# A nanobody against acyl carrier protein, mutation by mutation

We began with a nanobody modelled against the helical, acidic surface of Synechococcus sp. acyl carrier protein.

The target: MSQEILEKVRSIVAEQLSVDAAEVKPESNFQNDLGADSLDTVELVMALEEAFDIEIPDEAAEGIATVGDAVSYIQEKKG

The starting nanobody: QVQLQESGGGLVQAGGSLRLSCTYSGQISSRSLLGWFRQAPGKERETVATIRTDDGRIQYADAVKGRFTISRDNAKDTVYLEMNSLKPEDTAVYYCASLDLLPDYSLEYNWGQGTQVTVSS

Co-folded model of the target and the binder:
């Protein structure tokens, strides 16, 4: 898992969800652990797309439940 | 910077239909979100439906899926919410909003003033 991608994702998630960055771990579930609702999820996807200049289609977003899932997806699209 | 104005709210009986309109002015970025949100008395504001301005992707809250339809008319700078099979639980102030994603990845929503929808049983 790229440390650079992970740290950038952690920063964005902490800002968007108003949580402490220490709570944002690869195993953290956006909804269950970090309290994201449906609006938060839409906003987060858009922020990640902009930050990494990638596209996250709906079917891919459905497979992104944890912070680690997001990092893995971004790694695959950047790499 | 973006100004939004809702219209079309009112009183309707359960099972009825309403169409909400939202006109917007000012610049909307190419990667932005337009949407309808609602707030019932004593509850937090919640997402109803959103449409992305870059590719037209639409999302609905589970509670309205199959009953509500969001659409956008770019020529008229207008977004619509068609509401069918209305339930008393849909009673709320409905807000139109646009999302601006700032360079530091913070978000800034521009909210309309809201339009009241009341669904009687």
């Amino acid at each position: 898992m790229s440390q650079e991608i992970l740290e950038k994702v952690r920063s964005i998630v902490a800002e968007q969800l108003s949580v402490d960055a220490a709570e944002v771990k690869p195993e953290s579930n956006f909804q269950n652990d970090l309290g994201a609702d449906s609006l938060d999820t839409v906003e987060l996807v858009m922020a990640l797309e902009e930050a990494f200049d990638i596209e996250i289609p709906d079917e891919a977003a459905e497979g992104i439940a944890t912070v680690g899932d997001a990092v893995s997806y971004i790694q695959e699209k950047k790499g | 910077q973006v100004q939004l104005q809702e219209s079309g709210g009112g009183l309707v009986q359960a099972g009825g239909s309403l169409r909400l309109s939202c006109t917007y002015s000012g610049q909307i970025s190419s990667r932005s979100l337009l949407g309808w949100f609602r707030q019932a008395p004593g509850k937090e504001r919640e997402t109803v439906a959103t449409i992305r301005t870059d590719d037209g992707r639409i999302q609905y809250a589970d509670a309205v899926k199959g009953r509500f339809t969001i659409s956008r008319d770019n020529a008229k700078d207008t977004v619509y919410l068609e509401m069918n099979s209305l339930k008393p639980e849909d009673t709320a102030v409905y807000y139109c909003a646009s999302l601006d994603l700032l360079p530091d990845y913070s978000l800034e929503y521009n909210w309309g003033q809201g339009t009241q929808v009341t669904v009687s049983s």

Numbering runs sequentially along each chain, with no antibody scheme. Every structure and binding change here came from computation, and none from experiment.

The nanobody's CDR1 lay on target V42, M46 and E50, while its CDR2 arginines paired with E49 and D58. CDR3 stretched across I12, Q16, L39, E43, A47, E50 and A51, and framework F37 rested on L39. Each variant was built on the best design so far, the incumbent, and judged against it. Mutated positions always belong to the nanobody.

## Y105→N

Y105, in CDR3, lay against target I12 and A51, its backbone hydrogen-bonded to Q16. The variant was predicted to bind more loosely than the incumbent. It had no reliable pose, perhaps because a small, polar asparagine cannot cover that hydrophobic patch.

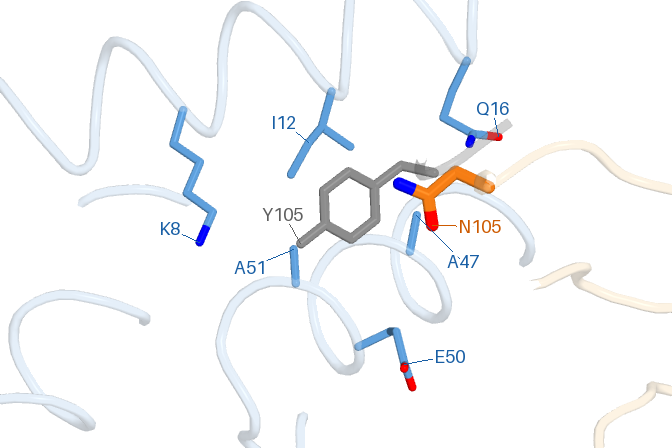
Y105→N near target I12, Q16 and A51, with the old side chain gray, the new one orange and target residues blue. The close-ups each come from a single predicted structure, whose polar contacts are dashed; some don't hold up in repeat predictions, and the text doesn't count them.

## Y109→F

Y109, also in CDR3, touched target L39 and E43 and hydrogen-bonded to E43. Per the model, this mutation probably impaired recognition. No convincing complex emerged. Phenylalanine lacks only the hydroxyl, which suggests that E43 wanted a polar partner.

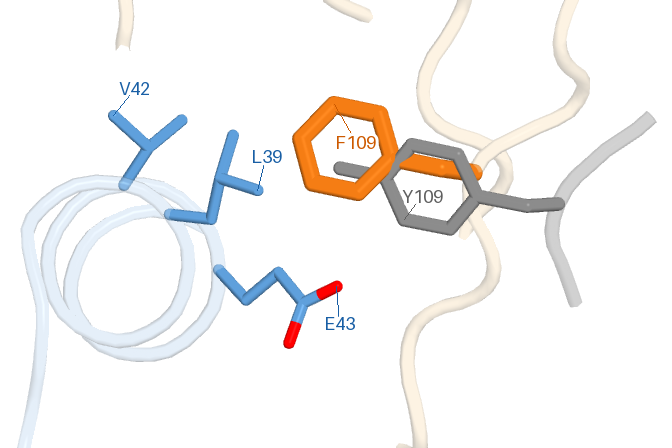
Y109→F beside target L39, V42 and E43.

## S32→N + L33→I + L101→D

In CDR1, S32 grazed target M46 and L33 covered V42 and M46; in CDR3, L101 met A47 and E50. The combination was classed as lowering predicted affinity, and its placement was uncertain. Aspartate near E50 might be repelled, but no mutation was isolated.

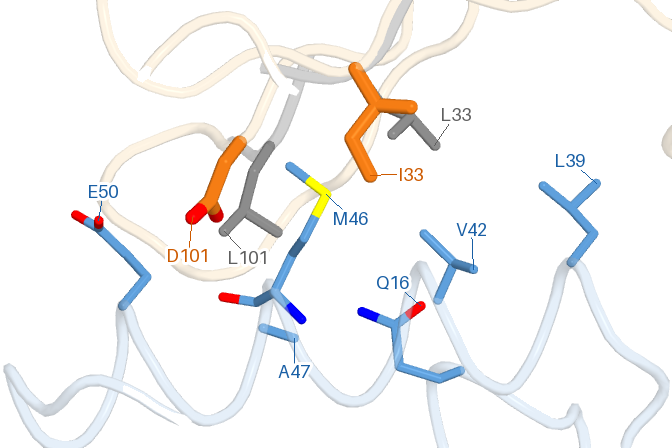
L101→D and L33→I, laid onto the earlier pose, near target V42, M46, A47 and E50.

## R52→L

R52, in CDR2, formed a salt bridge with target E49. Modelled with the target, the variant seemed a weaker binder. It found no dependable pose, plausibly because leucine cannot pair with a carboxylate.

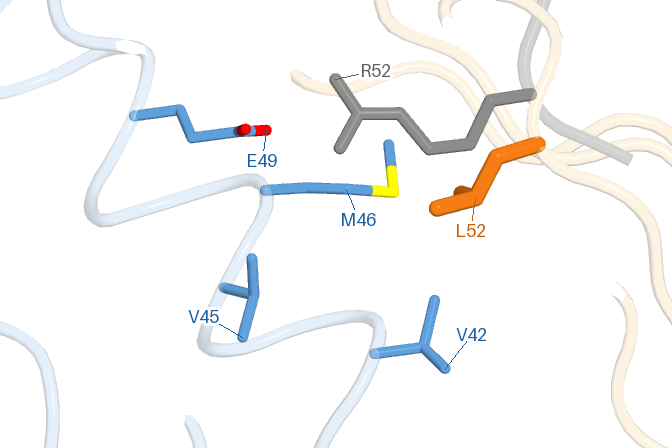
R52→L near target V42, M46 and E49.

## R31→K + L107→I + Y109→D

R31, in CDR1, paired with target E50, CDR3's L107 touched Q16 and E43, and Y109 contacted L39 and E43. Computed binding was likely looser, with no trustworthy pose. Aspartate facing E43 was one suspect among the three changes.

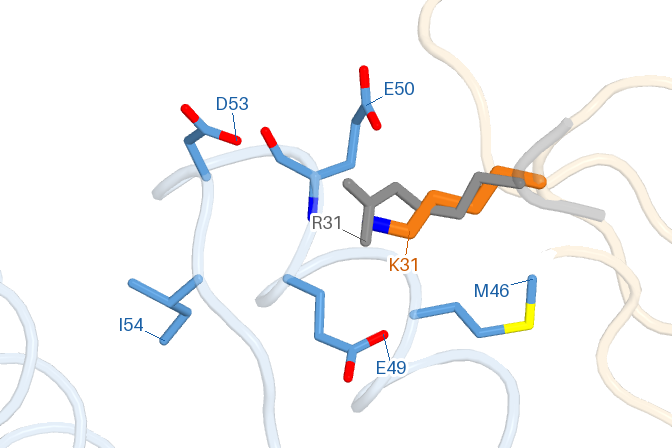
R31→K, laid onto the earlier pose, near target M46, E49 and E50.

## L101→Y

L101 sat against target A47 and E50. According to the model, tyrosine probably hurt recognition. The complex was left unresolved; a large ring may not fit so close to the helix.

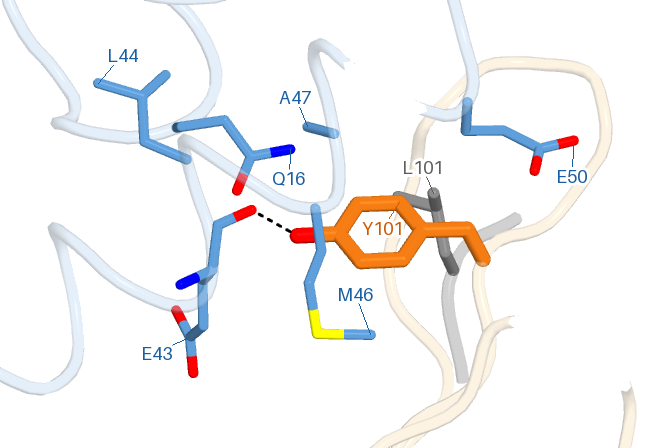
L101→Y near target M46, A47 and E50.

## R31→K

R31 lay along target E50 and formed a salt bridge with it. Alone, this mutation was rated as enhancing predicted affinity, and it became the incumbent. K31 touched M46, E49 and E50, and its salt bridge went to E49, while nanobody Y109 stopped packing on E43. The shorter side chain may have fitted better while keeping the charge. Its earlier companions had apparently masked the benefit.

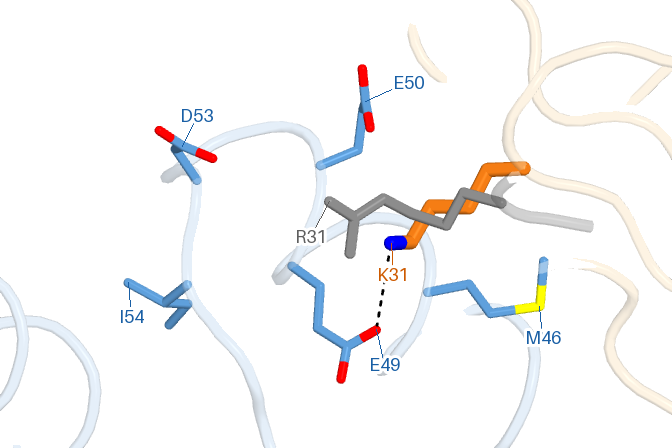
R31→K beside target M46, E49 and E50.

## R52→F + L99→N + Y105→I

R52 now touched target M46 besides pairing with E49, CDR3's L99 brushed E43, and Y105 covered I12, E50 and A51. The modelled variant appeared a far weaker binder and could not be placed reliably. Losing a charge and a ring together may explain that.

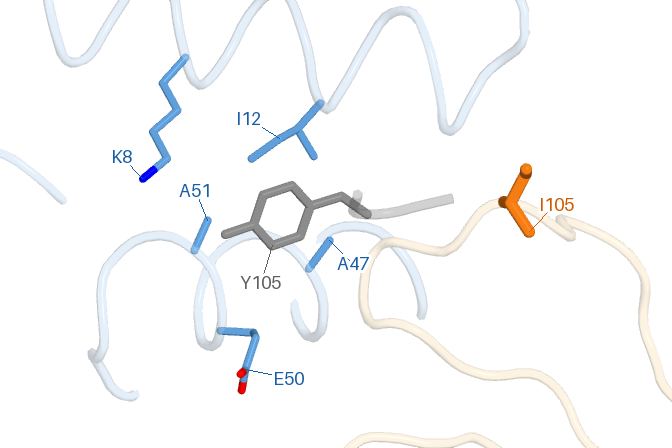
Y105→I, laid onto the earlier pose, near target I12, E50 and A51.

## K31→R + Y105→G + S106→T

K31 paired with target E49, Y105 covered I12, E50 and A51, and neighbouring S106 touched E15. Predicted binding was far looser, and no clear pose formed. Undoing the lysine and removing the ring probably both cost something; threonine's share was unknown.

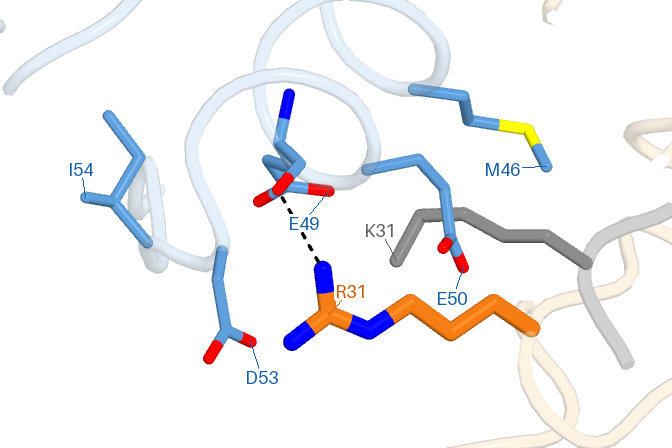
K31→R near target M46, E49 and E50.

## R57→M

R57, in CDR2, bridged target E49 and D58 and hydrogen-bonded to the I56 backbone. In the model, recognition probably suffered greatly. There was no credible pose, presumably because methionine offers length without charge or hydrogen-bond donors.

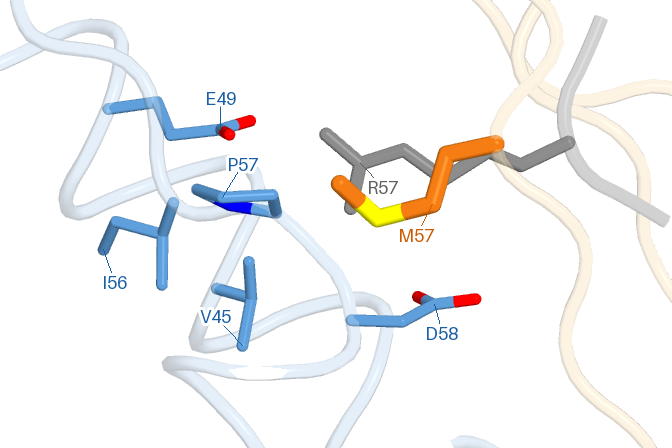
R57→M near target E49, I56 and D58.

## Y109→R

In this incumbent, Y109 only skimmed target E43. The mutation was classed as preserving predicted affinity, and the incumbent stayed. R109 made a salt bridge with E43, whose benefit may have been offset by the cost of desolvating the charges.

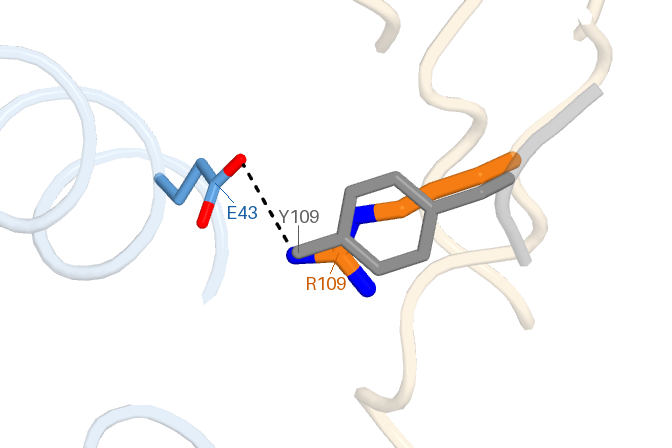
Y109→R beside target E43.

## L33→Y + R52→I + Y105→L

L33 covered target V42 and M46, R52 paired with E49, and Y105 lay over I12, E50 and A51. In the computed complex, this seemed a much weaker binder, with no settled pose. Crowding, a lost charge and a lost ring could each have contributed.

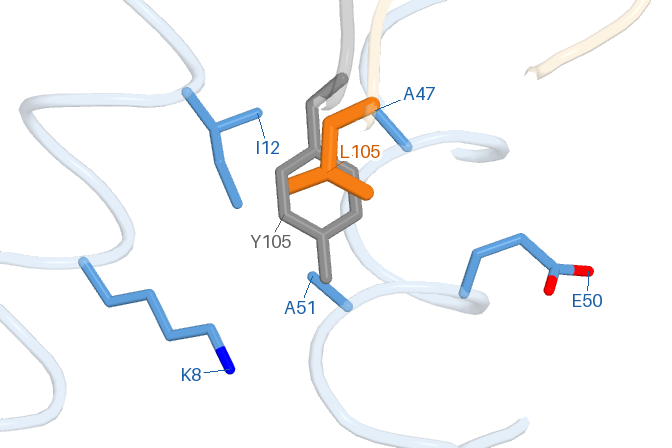
Y105→L near target I12, E50 and A51.

## K31→L + S32→L + L33→V

All three CDR1 residues met target M46, S32 only faintly; K31 also paired with E49, and L33 touched V42. Binding was expected to be far looser. The pose was indeterminate, and losing lysine's charge was one plausible cause.

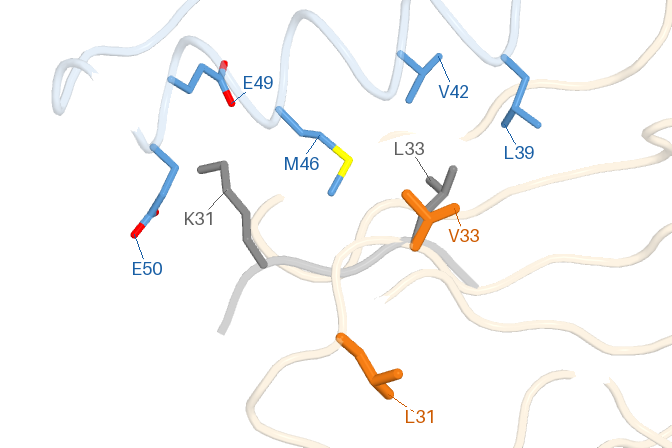
L33→V and K31→L, laid onto the earlier pose, near target V42, M46 and E49.

## K31→H + L101→H + Y105→N

K31 paired with target E49, L101 touched A47 and E50, and Y105 covered I12, E50 and A51. The model suggested greatly impaired recognition and offered no firm pose. Histidine, mostly neutral, may replace lysine poorly, and asparagine at 105 had already fared badly alone.

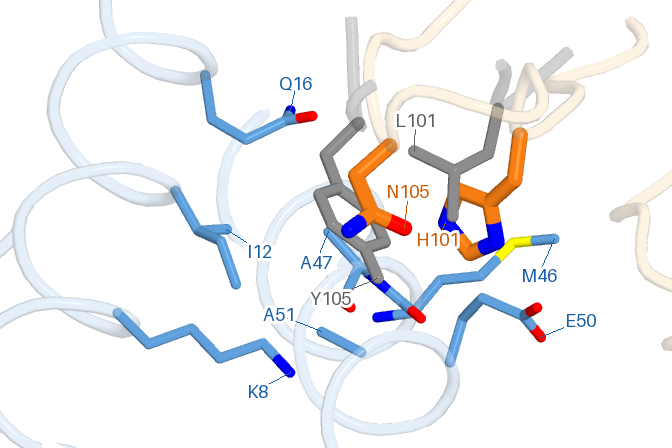
Y105→N and L101→H near target I12, A47, E50 and A51.

## L99→I

L99 made only glancing contact with target E43. This mutation was rated as strongly enhancing predicted affinity and became the incumbent, with K31 retained. I99 packed against L39, and nanobody L101 gained M46, although K31 lost its packing on E49 and R52 its packing on M46. Branching nearer the backbone may have turned the side chain toward a more suitable, hydrophobic partner.

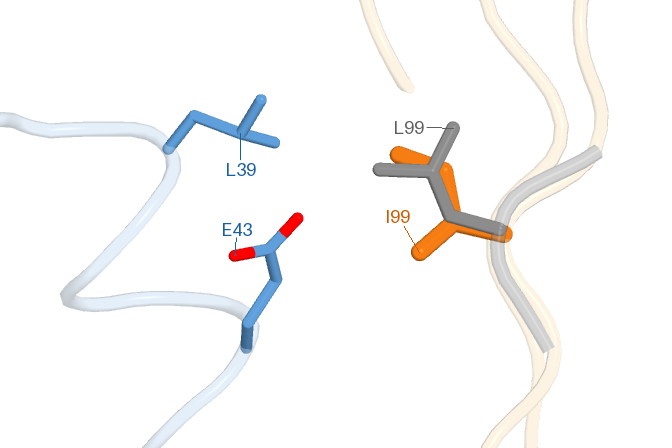
L99→I beside target L39 and E43.

## R57→M

In the new incumbent, R57 still engaged target E49, D58 and the I56 backbone. Modelled on this background, the variant again seemed far weaker and lacked a reliable pose. Better packing elsewhere apparently could not replace that polar network.

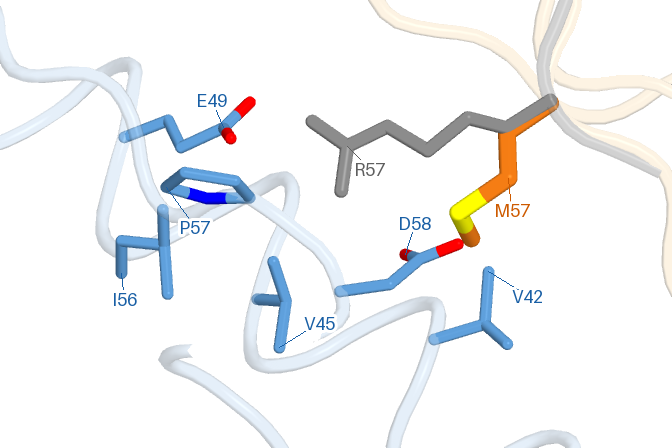
R57→M, laid onto the earlier pose, near target E49, I56 and D58.

## L33→F

L33 rested on target V42 and M46. Predicted binding was far looser than the incumbent's. F33 kept M46 but lost V42, and nanobody L101 lost M46. Nanobody D54 no longer sat near the like-charged E49, yet that did not compensate. The ring was probably too bulky to let the surfaces close.

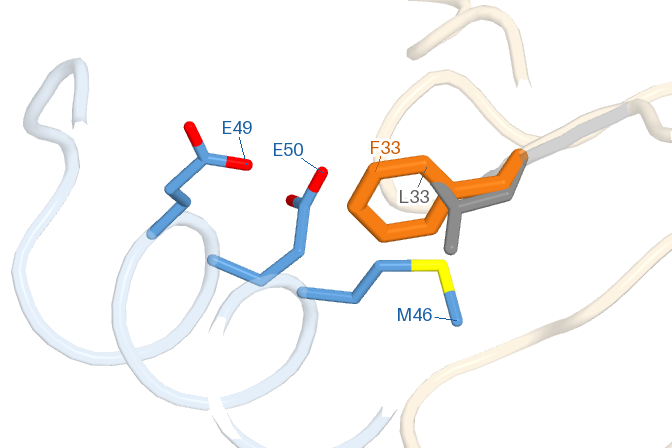
L33→F near target M46, E49 and E50, with the old binder laid onto the new pose.

## L33→I + Q59→L + Y109→R

L33 covered target V42 and M46, CDR2's Q59 touched V42, and Y109 now hydrogen-bonded to E43. Per the model, the combination probably enhanced recognition, and it became the incumbent. I33 packed on E43 and M46, L59 spread over S38, L39 and V42, and R109 formed a salt bridge with E43. Nanobody R52 gained V42 and M46. Wider hydrophobic coverage may have helped, but no single mutation could be credited; R109 alone had made little difference on an earlier background.

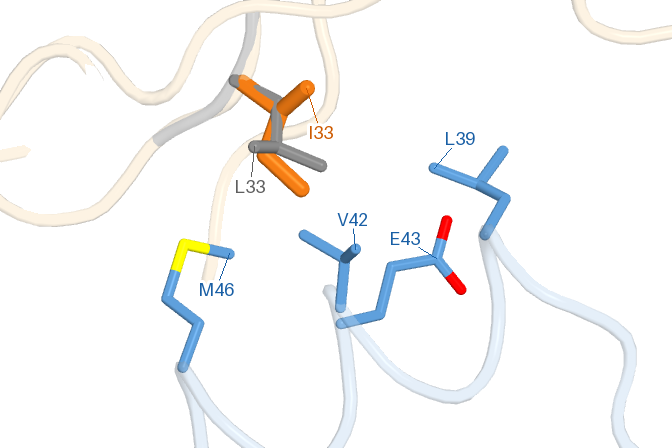
L33→I among target L39, V42, E43 and M46.

## What the target wants

The best design overall carried R31→K + L33→I + Q59→L + L99→I + Y109→R. It had a confidently modelled interface and was predicted to bind far better than the start.

Its sequence: QVQLQESGGGLVQAGGSLRLSCTYSGQISSKSILGWFRQAPGKERETVATIRTDDGRILYADAVKGRFTISRDNAKDTVYLEMNSLKPEDTAVYYCASIDLLPDYSLERNWGQGTQVTVSS

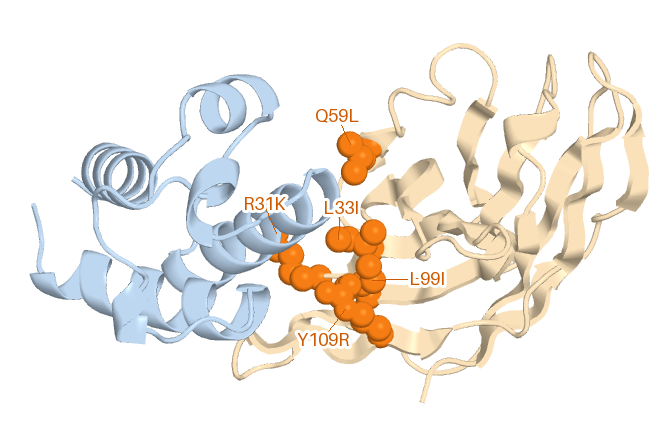
The final complex, with the target pale blue, the nanobody pale orange and side chains changed from the start as orange spheres.

The predictions favored a hydrophobic centre bordered by positive charge. Target L39, V42, M46 and A47 were covered by the nanobody's I33, F37, L59, I99 and L101. Shape mattered here: isoleucine outdid leucine at 99, and aromatic rings fared badly at 33 and 101. Nearby, target I12 and A51 appeared to want the broad ring of nanobody Y105, which no variant replaced successfully.

At the acidic rim, the predictions favored lysine at nanobody position 31 and arginines at 52 and 57, all facing target E49, with R57 also reaching D58 and the I56 backbone. Target E43 seemed to want a hydrogen-bond donor at nanobody position 109, either tyrosine or arginine. Nanobody D54 and D55 remained near the like-charged E49 and were never mutated.

The modelled results argued against removing those positive charges, shrinking Y105 or crowding the centre with rings. More tentatively, since they were tried only in combinations, they also argued against new acids facing target E43 or E50.